Side-chain replacements in a nanobody designed against acireductone dioxygenase

A tryptophan in a loop, followed by methionine, aspartate and a pair of isoleucines, was the landmark of the site examined on the target, a bilaterian acireductone dioxygenase. All structures and binding effects described here were computed, and none was measured.

Target sequence: MVWAWYMDDSCEDQRKPHRLQPEQPVTLEQLRALGVHSYTLDADNYETDPALAKIRKENNYTWMDIINIHKDTLPNYEEKLKIFYEEHLHLDDEIRYILEGSGYFDVRGKDERWIRISMQKGDLITLPAGIYHRFTLDENEQDVPELLPVLSGSAVHCSAFG

Starting nanobody (VHH) sequence: DVQLVESGGGLVQAGGSLRLSCAASGFTFRHTSMYWGRQAPGKGREWVSGISYDGEGAAYASSVKGRFTISRDNAKNTLYLQMNNLKPEDTALYYCVKPALGFLGPLRILRDDDYWGQGTQVTVSS

Backbone model:
């Protein structure tokens, strides 16, 4: 299950929680108001999971990729970690699903504050088109081995195989 | 080391067909989306087609829609491009491409820092 909070503005390591004092938690309903929906699924069975298949079908998430964020297998690892933490804006609805490990996905709230979303194995979020977001590893000393991105490309359905 | 080795190019008359293959190694192919790109003489690189890691999603440039079909065989670590009804404007060096940034980078864009094969030449005579 995801946990979320408003970030502090400290210059500390991006992998730290960055909680305010006192903490300002963000509820699932607040995330939903931003268009961010969360699910907990069975990551060990993602290939045949009917719940994942339903999410993909209902939202037309036809494009998917699995990235293994690990220092030994990701070329230019440190440079790519910096790129992942840069603020991104995509024109398509997206999906993020942690298959192993844990990490943080940050999103901009309506007031332009960063909200940090803590995700672990089995946690899935959807990100609406146009939401600013970024990704970082956390302090669990485990690289996030796999993420399952899904992009909805309704504008390309006439040209796509699937 | 990522290695991408294209094959199947050749000389064909307009209206003909070719099937390109790309043998992939040095990464977990079945987890990775893949692209085909091409470069015509004196022109920039063009994204042609892409396919999701599991083969369930595919996308095509407007210039090849309905004529080209991308596919993959994850058991053989091989990417394919079936090219039908070829036109002289399809003449190009065709590349197998592994996106370097995956889901965190822009989709359907070829980047200089992506992983590229050596290419296979397709020449379509009129």

Residues were numbered sequentially along each chain, without an antibody numbering scheme. Those not marked as target residues belonged to the binder, whose variable loops were CDR1, CDR2 and CDR3.

1. With the starting design as the baseline, Y35W/I51F/E56Y lowered predicted affinity. The replacements put larger aromatic side chains into CDR1 and CDR2, but neither design could be placed reliably on the target, so contacts offered no explanation. The starting design was retained.

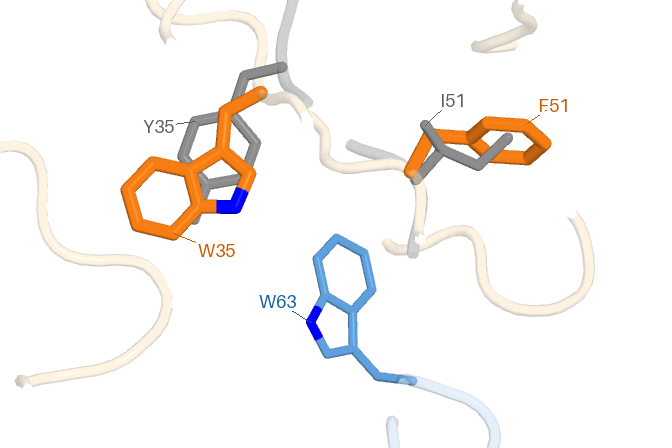
Y35W and I51F near target W63, with old side chains in gray, new ones in orange and target residues in blue. Each close-up shows one of several predicted models, with close polar atoms joined by dashes; the text counts only contacts that most of the models share.

2. Swapped into the starting design, Y53I/G102N greatly boosted predicted binding. A defined pose emerged, in which I53 of CDR2 lay against target M64, D65 and I66 and formed a backbone-to-backbone hydrogen bond with target M64. In CDR3, N102 hydrogen-bonded to target D65 and the backbone of target I66. An aliphatic side chain and an amide plausibly suited this partly hydrophobic, partly polar loop, although their contributions were not separated. Both were carried forward.

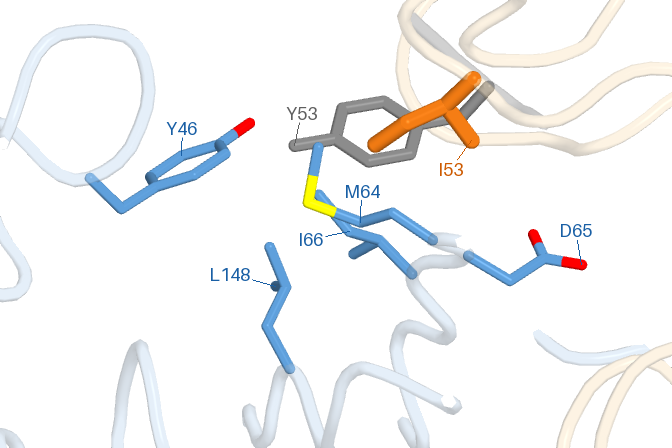
Y53I with target Y46, M64, D65 and I66.

3. The E56I/L101F/N102P variant showed reduced binding in the prediction and was set aside. I56 in CDR2 met target T62, and F101 in CDR3 added target K80 to the leucine's contact with target I83. P102, unable to donate hydrogen bonds, lost those of the asparagine. The binder also shifted, parting F103 from target F135, L104 from target H88 and Y115 from target P75.

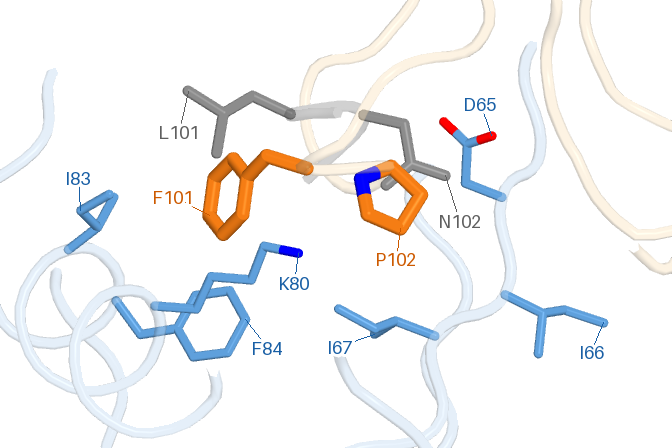
N102P and L101F with target D65, I66, I67, K80, I83 and F84.

4. E56I/L101F, compared with the best design so far, produced looser predicted binding. Whereas E56 had only grazed target R56 and T62, I56 rested against the threonine. Position 101 exchanged target I83 for the helical target residues K80 and F84. These contacts did not explain the decline, and the variant was dropped.

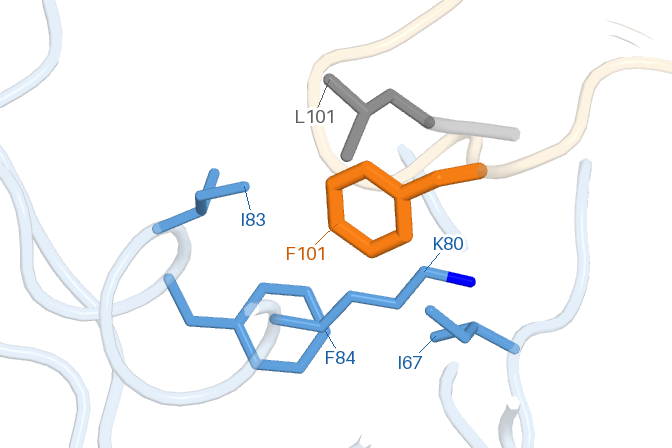
L101F beside target I67, K80, I83 and F84.

5. With the best design so far as the baseline, H31R/E56I/L101F raised predicted affinity, and all three replacements were kept. Only H31R in CDR1 distinguished this variant from variant 4, so it accounted for the difference. The reason was unclear, since arginine, like histidine, hydrogen-bonded to target Y46 and leaned on target I66. I56 and F101 made the same contacts as in variant 4. The pose moved, at the cost of the A100 backbone hydrogen bond to target K80 and the Y115 contact with target P75.

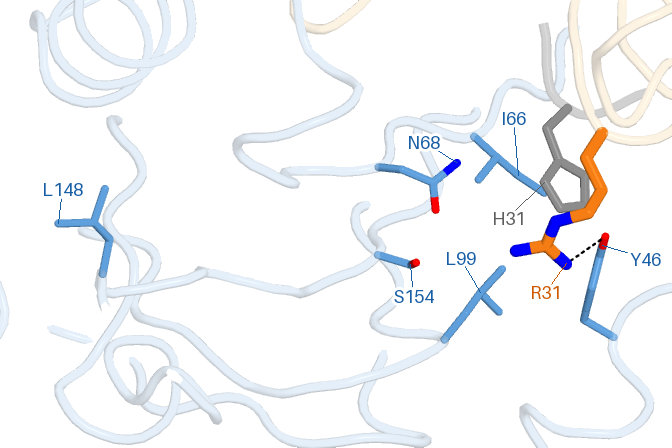
H31R with target Y46, I66 and surrounding residues.

6. Introduced into the best design so far, R30E/G50S/F103I severely impaired modelled binding and was discarded. Charge reversal at position 30 in CDR1 removed a salt bridge with target E47. In CDR3, F103 had lain against target I67, F84 and R96, whereas isoleucine only brushed target D65. S50 gained contact with target W63, but the binder moved, separating F101 from target F84 and L104 from target H88. Loss of the charge pair, the aromatic packing or both may have been responsible.

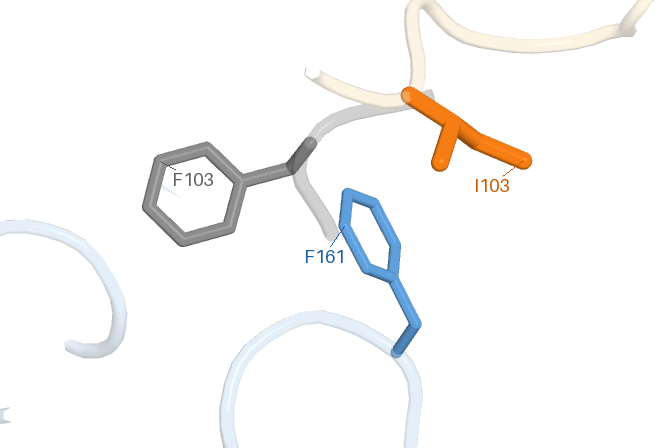
F103I and target F161, with the old binder laid onto the new pose.

7. The R31D/S52G/P106R variant showed greatly reduced predicted binding and was not kept. No dependable pose remained. Previously, R31 had bonded to target Y46, S52 had touched target W63 and M64, and P106 had rested on target W63. An acid at position 31, a flexible glycine at 52 or a long cation beside the tryptophan could each have been disruptive.

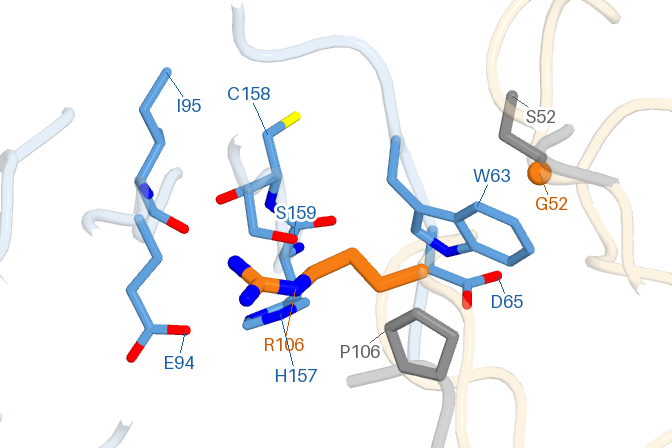
P106R and S52G, laid onto the earlier design's pose, near target W63, D65 and H157.

8. A100S/N102P, compared with the best design so far, produced about equivalent predicted binding and was not adopted. A100 in CDR3 had scarcely reached target L74 and P75, whereas serine contacted target P75 and hydrogen-bonded to target K80. P102 gave up the bonds to target D65 and I66 and sat against target D65 and I67. The gains and losses may have cancelled.

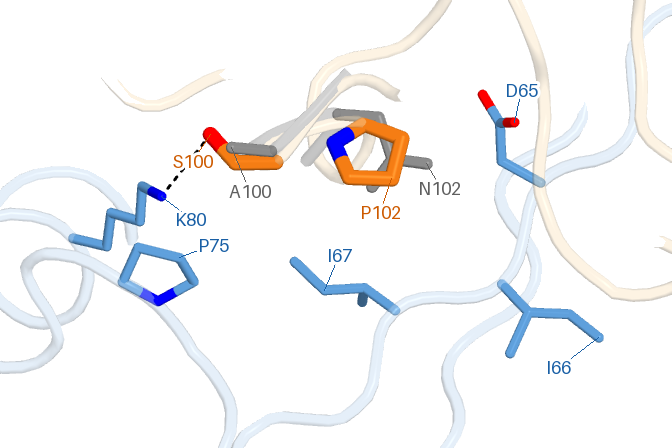
N102P and A100S with target D65, I66, I67, P75 and K80.

9. Relative to the best design so far, I53L/A100S/N102P raised computed affinity and was carried forward. Comparison with variant 8 attributed the gain to I53L in this background. Leucine kept the backbone bond to target M64 and added target D65 to its contacts with target M64 and I66, perhaps because branching farther from the backbone fitted the loop better. S100 again engaged target P75 and K80, while P102 only skimmed target I67. Elsewhere, D113 gained a hydrogen bond to target N76, and D54 lost contact with target M64.

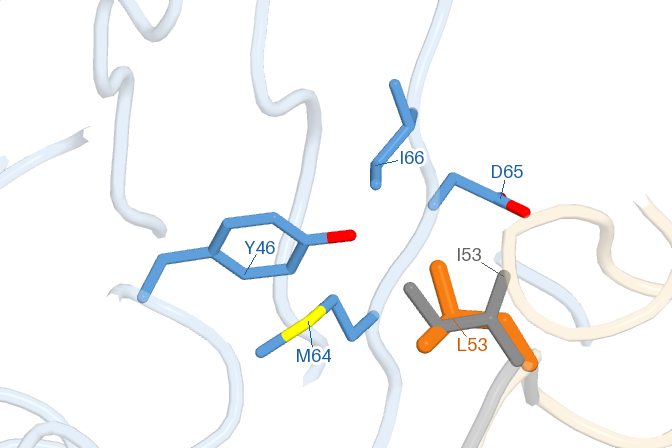
I53L beside target Y46, M64, D65 and I66.

10. Swapped into the best design so far, I56L/L107T/Y115L impaired predicted binding and was rejected. L56 made only marginal contact with target T62, where isoleucine had packed. The smaller CDR3 residues T107 and L115 lost hold of target F161 and P75, respectively. In the shifted pose Y35 reached target W63, but S100 left target P75, and both S100 and D113 lost their bonds to target K80. Reduced nonpolar contact probably contributed.

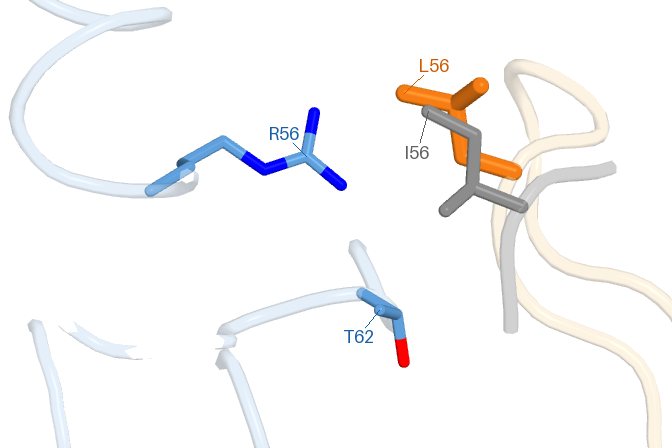
I56L with target R56 and T62.

11. The S52T/L107D variant showed sharply reduced binding in the model and was dropped. It could not be positioned with confidence. Threonine may have crowded the space that serine occupied against target W63 and M64, while aspartate brought a charge to where leucine had met the ring of target F161. The two effects could not be distinguished.

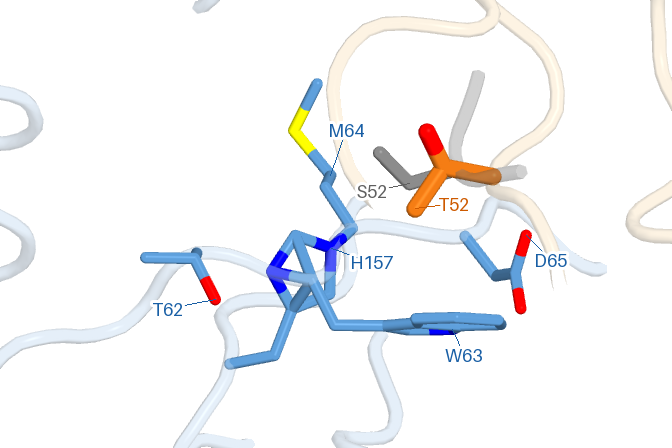
S52T among target T62, W63, M64, D65 and H157.

12. G50F/A59L/D113Y, compared with the best design so far, produced far looser predicted binding and was discarded. Its pose was uncertain. G50 and A59 of CDR2 had lain at the edge of target W63, where added bulk may have fitted poorly. D113 had touched target P75, hydrogen-bonded to target N76 and formed a salt bridge with target K80, which neutral tyrosine could not reproduce.

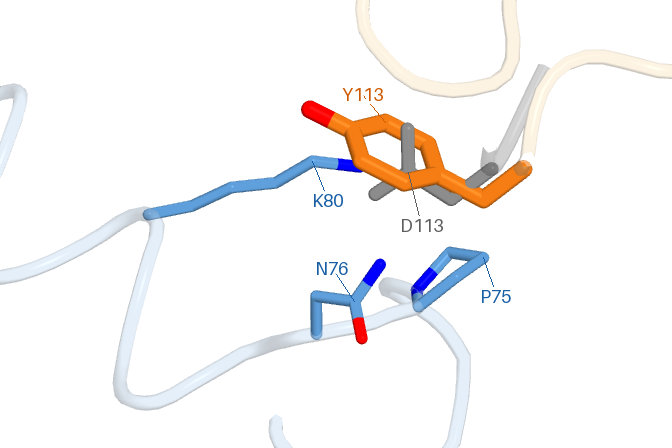
D113Y with target P75, N76 and K80.

13. With the best design so far as the baseline, G50R/I51S/F101L left predicted affinity about level and was not adopted. R50 lay against target W63, which glycine had hardly reached, and position 51 remained peripheral. L101 contacted target K80 and F84, whereas F101 by this stage rested on target I67. These positions appeared tolerant, and size alone evidently did not exclude a residue from position 50.

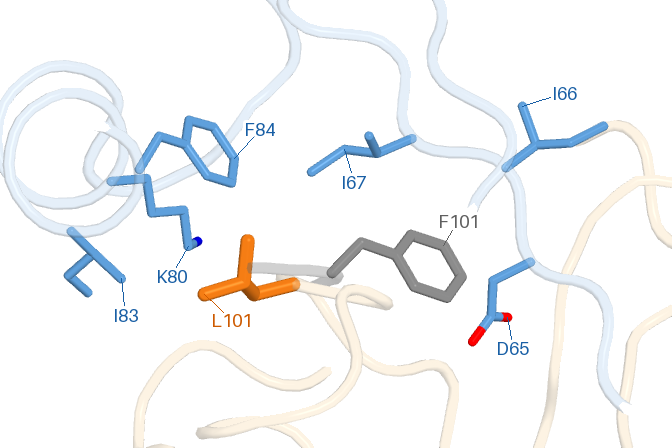
F101L near target I67, K80, I83 and F84.

14. Placed in the best design so far, R31L/L104Y strongly impaired computed binding and was set aside. L31 still touched target I66 but lacked the arginine's hydrogen bond to target Y46 and the salt bridge it had by then formed with target E146. In CDR3, Y104 extended beyond target H88 to target I83, F84 and H90, and bonded to the backbone of target F84. Y35 also reached target W63. However, L53 lost its backbone bond to target M64, and S100 left target P75 and K80. The new contacts apparently did not compensate for those lost.

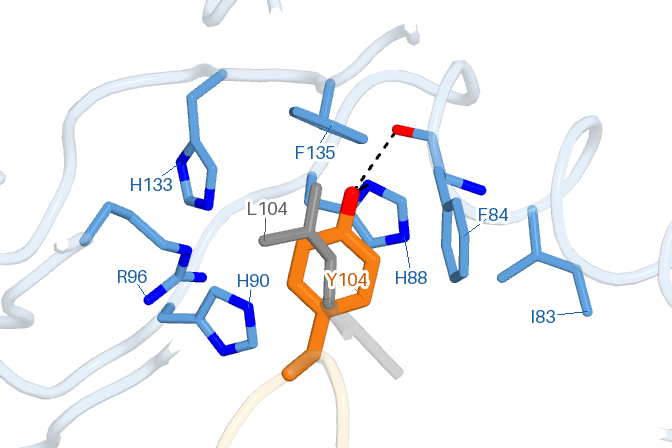
L104Y among target I83, F84, H88 and H90.

15. The G50Y/L104G/Y115W variant showed much weaker predicted binding and was not retained. With no reliable pose, the cause remained uncertain. G104 lacked the side chain that had met target H88, while Y50 and W115 added bulk at positions formerly next to target W63 and P75, respectively.

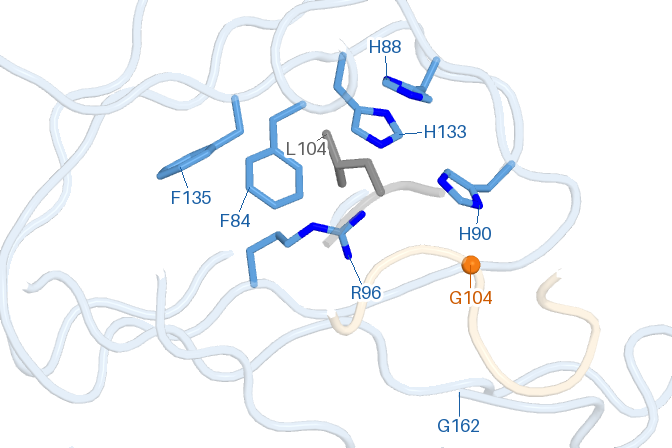
L104G, laid onto the earlier design's pose, near target F84, H88 and H90.

16. F103L/L107M/R108L, compared with the best design so far, produced looser modelled binding and was rejected. F103 had nestled against target I67, F84 and F105, but leucine only grazed target D65 and I83. Neither M107 nor L108 maintained the earlier contact with target F161. Because all three new residues were hydrophobic, shape and reach seemed to matter beyond nonpolar character.

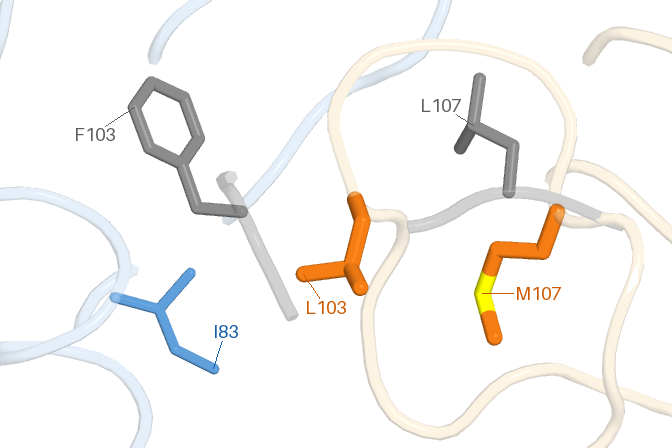
F103L and L107M with target I83, the old binder laid onto the new pose.

17. Against the best design so far, L104P/L107G/R108G lowered predicted affinity and was not kept. Position 104 moved from target H88 to target D65, and the glycines left target F161 unengaged. In the altered pose, S33 bonded to the backbone of target M64 and P102 met target F84. S100 left target P75 and now bonded to target K80 through its backbone, while L53 lost its bond to target M64. Trimming these CDR3 side chains probably cost more than the rearrangement recovered.

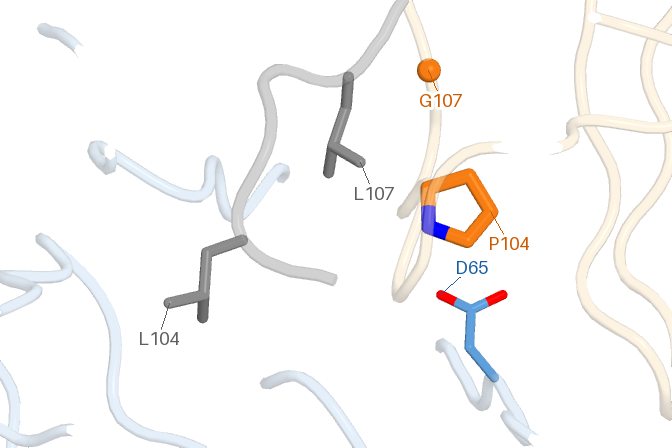
L104P and L107G with target D65, the old binder laid onto the new pose.

The best design overall was variant 9, which differed from the start by H31R/Y53L/E56I/A100S/L101F/G102P. It was predicted to bind far better than the starting design, and its interface was modelled with moderate confidence.

Final sequence: DVQLVESGGGLVQAGGSLRLSCAASGFTFRRTSMYWGRQAPGKGREWVSGISLDGIGAAYASSVKGRFTISRDNAKNTLYLQMNNLKPEDTALYYCVKPSFPFLGPLRILRDDDYWGQGTQVTVSS

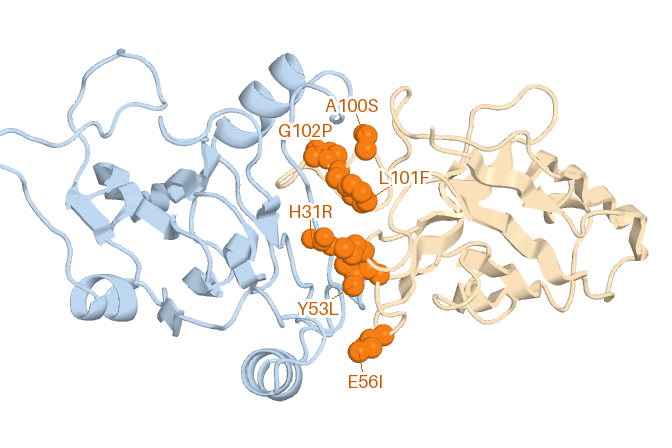
The final complex, with the target in pale blue, the binder in pale orange and side chains that differ from the start as orange spheres.

Taken together, the predictions favored a binder that followed the target loop from T62 to I67 closely. Leucine was preferred to isoleucine at position 53, accompanied by a small serine at 52 and isoleucine at 56, and the backbones of L53 and G57 bonded to target M64 and T62. Complementary charges surrounded this core, pairing R30 with target E47, R31 with target E146, D54 with target R56 and D113 with target K80. In CDR3, the favored design placed aromatic F103 against target I67, F84 and F105, L104 against target H88, L107 and R108 against target F161, and S100 and Y115 against target P75. Positions 101 and 102 appeared less demanding.

The predictions disfavored variants that removed the positive charge at 30 or 31, the negative charge at 113 or the ring at 103, altered S52, L104 or L107, or put an aromatic residue at 50. These cautions came from combined replacements and were therefore less certain than the preferences for R31 and L53, each of which was supported by a matched pair of variants.